# Nanobody design against the DolP BON domain

The target is the BON domain of the Escherichia coli outer membrane lipoprotein DolP.

Target sequence: NDTWITTKVRSQLLTSDLVKSSNVKVTTENGEVFLMGLVTEREAKAAADIASRVSGVKRVTTAFTFIK

Starting nanobody, numbered sequentially along the chain: EVQLVESGGGLVQPGGSLRLSCAASGFTFSSYAMSWVRQAPGKGLEWIGRILDSGDTRYNPSLKSLVTISRDNSKNTLYLQMNSLRAEDTATYYCARHDGSYYSGGRPIYIIDYWGQGTTVTVSS

Predicted starting complex, target first:
Amino acid sequence: NDTWITTKVRSQLLTSDLVKSSNVKVTTENGEVFLMGLVTEREAKAAADIASRVSGVKRVTTAFTFIK
Amino acid sequence: EVQLVESGGGLVQPGGSLRLSCAASGFTFSSYAMSWVRQAPGKGLEWIGRILDSGDTRYNPSLKSLVTISRDNSKNTLYLQMNSLRAEDTATYYCARHDGSYYSGGRPIYIIDYWGQGTTVTVSS
Repeated sequence: NDTWITTKVRSQLLTSDLVKSSNVKVTTENGEVFLMGLVTEREAKAAADIASRVSGVKRVTTAFTFIK
Repeated sequence: EVQLVESGGGLVQPGGSLRLSCAASGFTFSSYAMSWVRQAPGKGLEWIGRILDSGDTRYNPSLKSLVTISRDNSKNTLYLQMNSLRAEDTATYYCARHDGSYYSGGRPIYIIDYWGQGTTVTVSS
């Protein structure tokens, strides 16, 4: 269920010290999670890792613009 | 040298339709998943959808009824068909290539590694 996956990913990002969740937009379709936003490169890797570990996720695609 | 060159943007009236093209070169286009992404003035990036090398598509649910992504591998070209355009669809539209090169948590992670320069669509009466 894509709505459930989106909610879980957002929840995991919110509780993480590694990324500011408000800078990451999460969209899910049929188990594919898309992450977008303005983040550091380190934050991008953390967000992708967090999303990839959520149950039901089949792949993660990131479209970040990196800030310093 | 990977290149992605978008074209087909311009001024269109509300309710109109427009097809954008993305000419790809410098890589084996047929082997890569591709996306369309847009950015409205003063706003963040919005993912529109993606098409796999197989032709399988997925769309942002908020846009699904308005857009169709297709590809012609014989011409190395990605397309975005947009219908029933509204003022809020005014944006710069970018073609993007996915790189599906690594895994985390046992799942493939795709990164957009190349972007076009974008083509601007203005929807105004």

All structures and binding effects described here are computed, not measured.

## CDR3 and CDR2

What happens when the nanobody's aspartate 99, in CDR3, is changed to serine?

Result: The mutant outperforms the starting design in silico, and the change is kept. The start has no reliably modelled binding position, and Ser99 makes no lasting target contact, so contacts do not explain the gain.

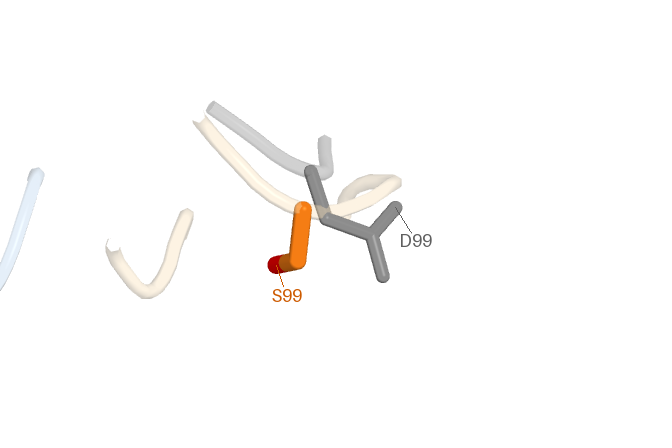
Aspartate 99 to serine, with the old side chain gray and the new one orange; target residues, blue in close-ups, are too distant to appear. In every panel, a dashed line is a polar contact in that particular model; the description keeps to bonds found in a majority of the models.

How does changing CDR3 arginine 107 to methionine affect the best design so far?

Result: It is predicted to weaken binding, so arginine stays. Arg107 rests against target Ser52, Val57 and Lys58 and hydrogen-bonds to the Val57 backbone. With methionine, the nanobody cannot be placed confidently. Methionine is long but has no side-chain hydrogen-bond donor, which may be what this site needs.

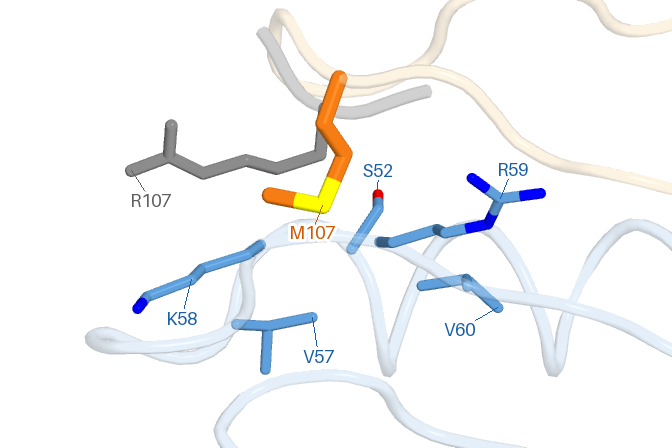
Arginine 107 to methionine, with target Ser52, Val57 and Lys58.

What about serine 54 to aspartate in CDR2?

Result: This mutant is superior by the score and becomes the best design so far. Neither residue holds a contact with the target, leaving the benefit unexplained.

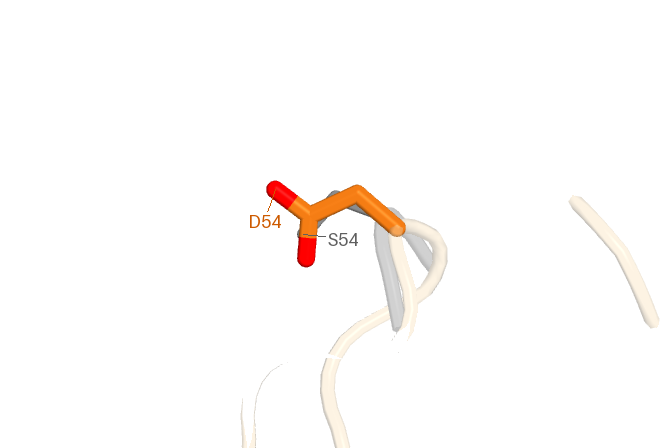
Serine 54 to aspartate, with no target residue near enough to draw.

What follows from histidine 98 to leucine in CDR3?

Result: The change is predicted to be severely damaging and is dropped. His98 hydrogen-bonds to target Arg59, whereas the leucine mutant has no dependable placement. Leucine's hydrocarbon side chain cannot make that bond, suggesting that the polar link matters.

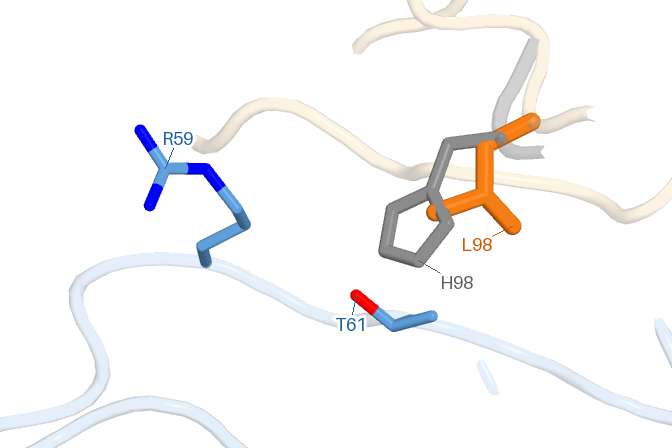
Histidine 98 to leucine, beside target Arg59 and Thr61.

## CDR2 and the target's glutamates

How do arginine 58 to alanine in CDR2 and aspartate 113 to isoleucine in CDR3 fare together?

Result: The pair underperforms in silico and is set aside. Arg58 lies against target Glu29 and Asn30, while the short alanine only grazes Glu29 and Glu32. Binder Trp47 also loses its contact with Glu29, although binder Ser104 gains a hydrogen bond to target Ser52. Position 113 has no stable contact in either form. Neither change can be blamed alone.

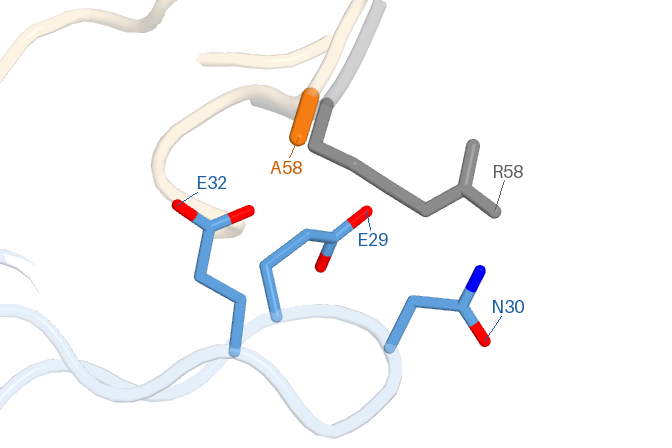
Arginine 58 to alanine, with target Glu29, Asn30 and Glu32.

What does arginine 50 to histidine do in CDR2?

Result: It is predicted to be tolerated, with no clear gain, so Arg50 remains. Arginine forms a salt bridge with target Glu32 but sits near the like-charged target Arg59. Histidine instead hydrogen-bonds to Arg59, and the nanobody shifts. Its Val37 and Leu45 meet target Phe34, its Trp47 leaves target Thr27, Glu29 and Phe34, and its Glu46 approaches the negative Glu29. The gains and losses may cancel.

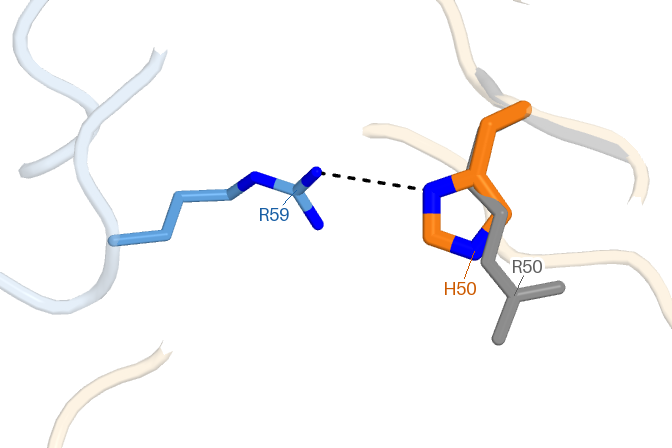
Arginine 50 to histidine near target Arg59, with the old binder overlaid on the new pose.

## CDR3 at the target helix

What if CDR3 takes both glycine 105 to tyrosine and arginine 107 to tyrosine?

Result: The pair is predicted to diminish binding sharply and is discarded. Gly105 brushes Asp49, Ser52 and Arg53 on the target helix, and Arg107 bonds to the backbone just beyond it. The mutant has no trustworthy binding arrangement. Crowding by the rings, loss of arginine, or both could be responsible.

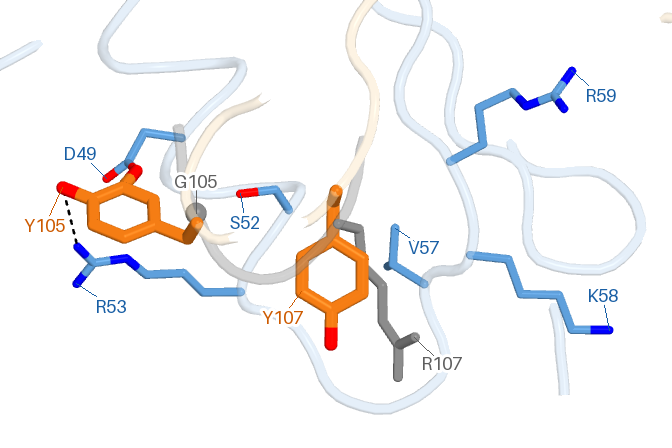
Glycine 105 and arginine 107 to tyrosine, with target Asp49, Ser52, Arg53, Val57 and Lys58.

How does glycine 105 to serine compare with the best design so far?

Result: The two are about level by the score, and glycine is retained. Ser105 settles against target Arg53. Binder Ser104 and Arg107 gain hydrogen bonds to target Ser52, as does the backbone of binder Leu45 to target Lys25, while Arg107 stops packing against Ser52. The added bonds bring no net predicted benefit.

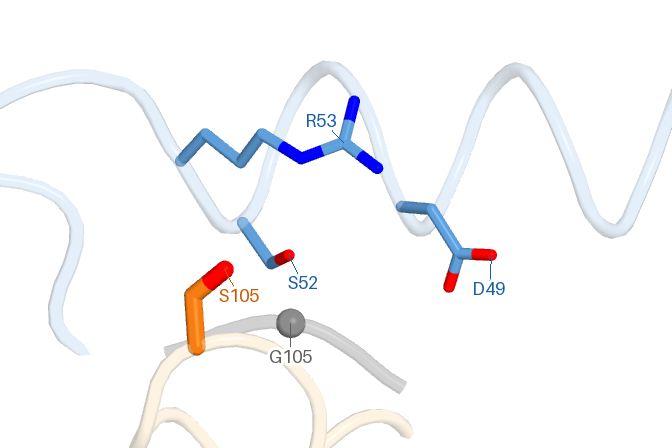
Glycine 105 to serine, with target Asp49, Ser52 and Arg53.

## CDR2 and the target strands

What comes of arginine 58 to alanine combined with glycine 100 to aspartate in CDR3?

Result: The combination is predicted to strengthen binding, and both changes are carried forward. Ala58 keeps only a glancing contact with target Glu29, and position 100 has no persistent contact before or after. Both changes make the binder more negative, which might suit a site bearing target Lys58 and Arg59, but the contacts do not establish this. Ala58 also appears in the earlier losing pair, so the accompanying change matters.

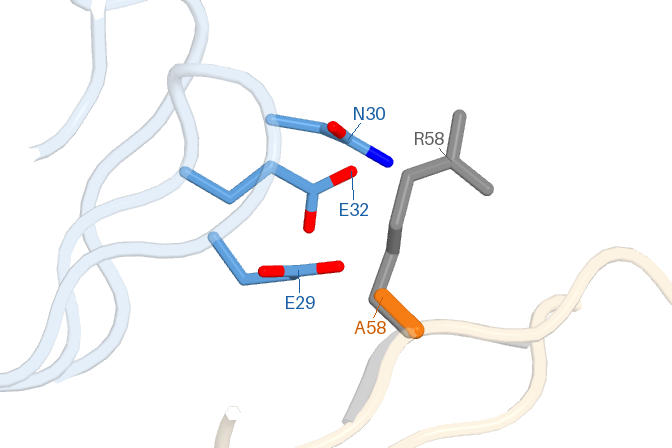
Arginine 58 to alanine, near target Glu29, Asn30 and Glu32.

What is the effect of leucine 52 to glutamate with alanine 58 to arginine, both in CDR2?

Result: This mutant is far inferior by the score and is not kept. Leu52 lightly touches target Arg59, but Glu52 finds no steady partner. The nanobody shifts, and Arg58 now lies near the positive Arg59, with binder Glu46 against the negative target Glu29. Binder Trp47 loses target Thr27 and Met36, and binder Leu45 replaces Val37 against Met36. Repulsion and disturbed packing are plausible causes, though neither change is isolated.

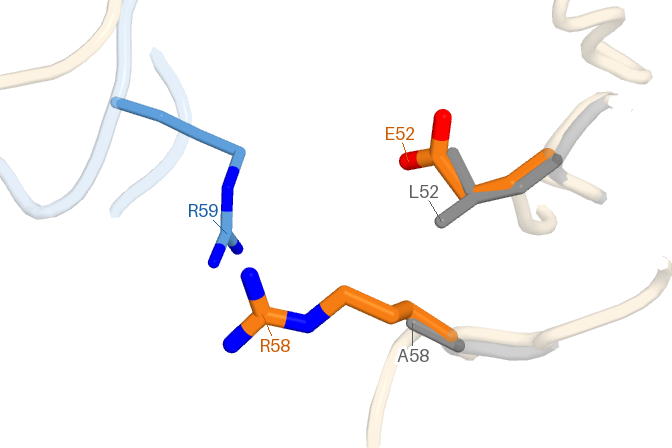
Leucine 52 to glutamate and alanine 58 to arginine, with target Arg59 and the old binder overlaid on the new pose.

## The helix contact and the periphery

What happens with isoleucine 109 to phenylalanine in CDR3?

Result: The mutant underperforms heavily in silico, so isoleucine stays. Ile109 nestles against target Ala48 and Ser52, whereas phenylalanine contacts Ala48 and Val60. Binder His98 loses its bond to target Arg59, and binder Val37 leaves target Met36. Both side chains are hydrophobic, so the ring's size and shape probably unsettle the fit.

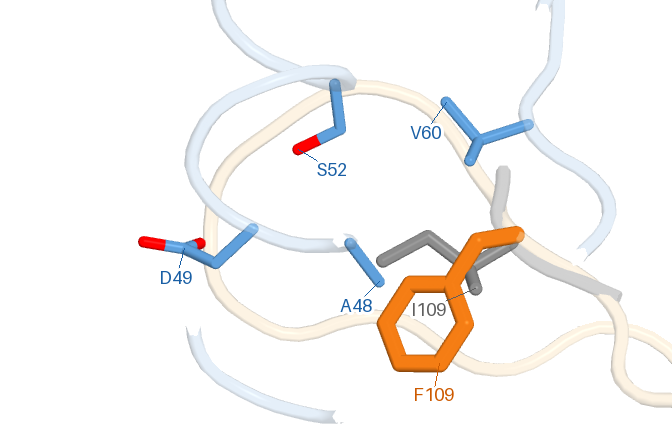
Isoleucine 109 to phenylalanine, among target Ala48, Ser52 and Val60.

How does phenylalanine 29 to isoleucine in CDR1 fare?

Result: It is predicted to be slightly advantageous and joins the best design so far. Neither residue engages the target steadily. Binder Arg50 is no longer close to target Arg59, and binder Ile112 loses contact with target Thr61. Any benefit is presumably indirect.

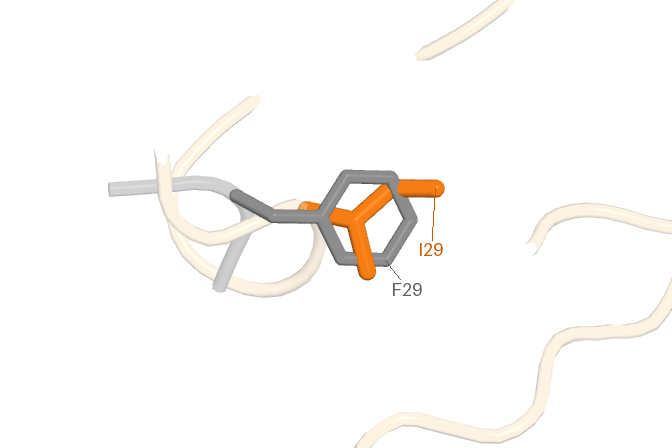
Phenylalanine 29 to isoleucine, with no target residue in drawing range.

And tyrosine 59 to histidine in the binder's CDR2?

Result: Predicted binding is essentially unchanged, and tyrosine is kept. Either ring merely skims target Glu29, consistent with a minor role.

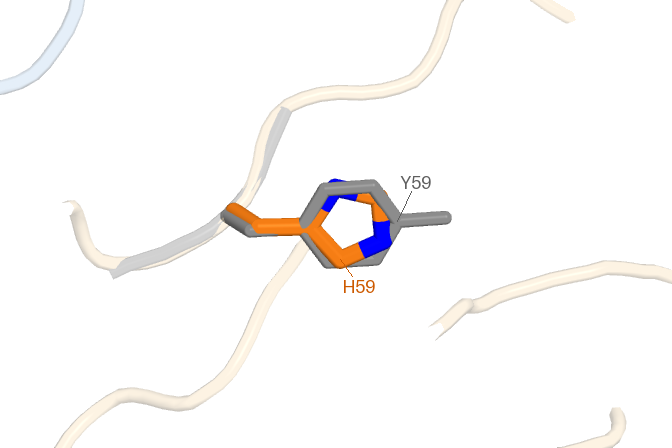
Tyrosine 59 to histidine, with no target residue close enough to show.

## CDR3 along the helix and neighbouring strand

What does glycine 105 to glutamine do?

Result: It is predicted to weaken binding and is dropped. Where glycine just reaches target Arg53, glutamine presses against Ser52 and Arg53. Binder Ser104 trades its contacts with target Asp49 and Arg53 for hydrogen bonds to Ser52, and binder His98 loses its bond to target Arg59. A side chain here may reposition the loop at a cost elsewhere.

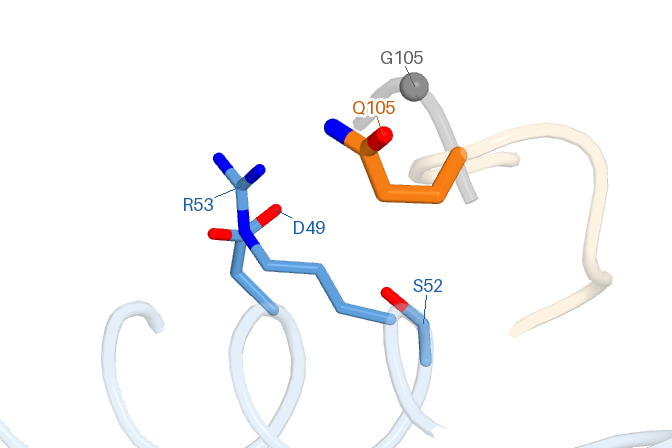
Glycine 105 to glutamine, with target Asp49, Ser52 and Arg53.

What about histidine 98 to aspartate?

Result: The mutant is much inferior by the score, and histidine remains. Aspartate forms a salt bridge with target Arg59 but lacks histidine's packing against target Thr61, and binder Asp56 comes near the like-charged target Glu32. Since leucine also fares badly, this position seems to need both histidine's shape and its polarity.

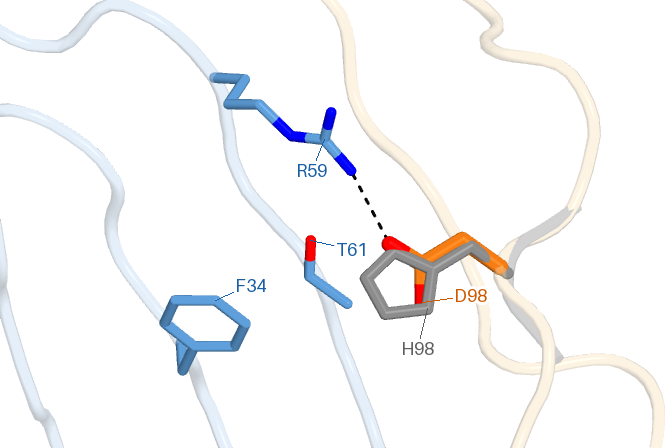
Histidine 98 to aspartate, with target Phe34, Arg59 and Thr61.

How do tyrosine 110 to aspartate and isoleucine 111 to threonine act together in CDR3?

Result: They are predicted to diminish binding, and neither is adopted. Asp110 preserves the backbone bonds to target Val60 and Thr62 and the contact with Thr61, while a salt bridge replaces tyrosine's packing against target Arg59. Position 111 only grazes Thr62 either way. Binder Ser101 takes over from His98 in bonding to Arg59, and framework contacts with target Met36 and Glu29 are lost. Losing the ring may matter, but the two changes cannot be separated.

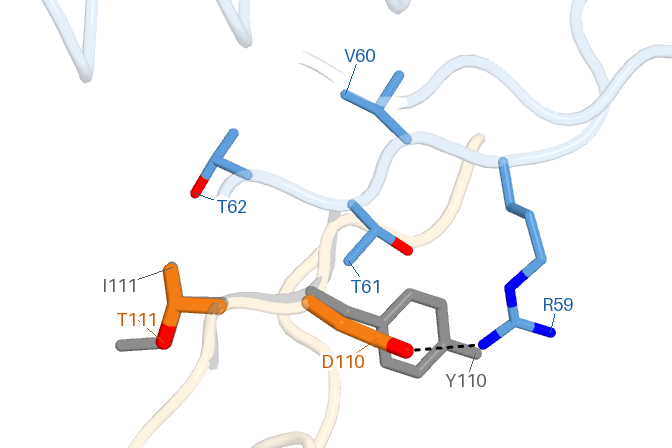
Tyrosine 110 to aspartate and isoleucine 111 to threonine, along target Arg59, Val60, Thr61 and Thr62.

What does glycine 105 to serine do now that the binder carries Ile29, Ala58 and Asp100?

Result: This time it underperforms in silico, so glycine stays. Like glutamine, serine leans on target Ser52 and Arg53. Binder Ser104 again turns from target Asp49 and Arg53 to Ser52, and binder His98 loses its bond to target Arg59. A change tolerated in one background can be costly in another.

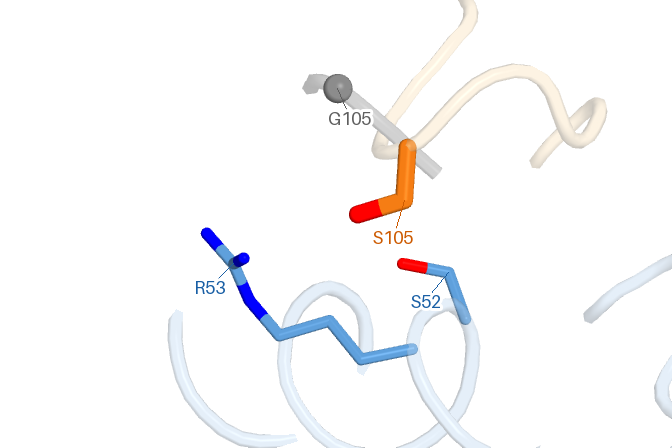
Glycine 105 to serine, beside target Ser52 and Arg53.

## The whole interface

The best design overall: EVQLVESGGGLVQPGGSLRLSCAASGFTISSYAMSWVRQAPGKGLEWIGRILDDGDTAYNPSLKSLVTISRDNSKNTLYLQMNSLRAEDTATYYCARHSDSYYSGGRPIYIIDYWGQGTTVTVSS

It carries phenylalanine 29 to isoleucine, serine 54 to aspartate, arginine 58 to alanine, aspartate 99 to serine and glycine 100 to aspartate. It far outperforms the start in silico, with a moderately confident interface, although none of these new residues makes a substantial target contact.

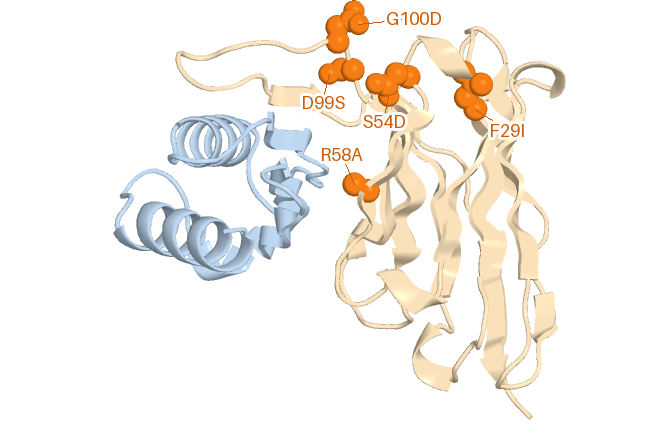
The final complex, with the target pale blue, the binder pale orange and the changed side chains as orange spheres.

The predictions favor a CDR3 whose backbone, at Pro108, Tyr110 and Ile112, pairs with target Val60 and Thr62. Around this pairing they favor histidine at binder position 98 for target Arg59 and Thr61, arginine at 107 for the target backbone near Val57, and a branched aliphatic side chain at 109 against the helix. An aromatic ring at 110 may also help. Glycine at 105 appears to let binder Ser104 reach target Asp49 and Arg53.

In the binder's framework, hydrophobic Val37 and Trp47 together cover target Met36 and Phe34, and Trp115 meets target Ala63. Binder Arg50 and Lys64 supply positive charges for target Glu32 and Glu29, though histidine is tolerated at 50.

The predictions argue against bulk at binder positions 105 and 109, replacing His98 or Arg107, and giving up close packing for a new salt bridge to target Arg59. They favor preserving this contact core while varying the loop residues around it.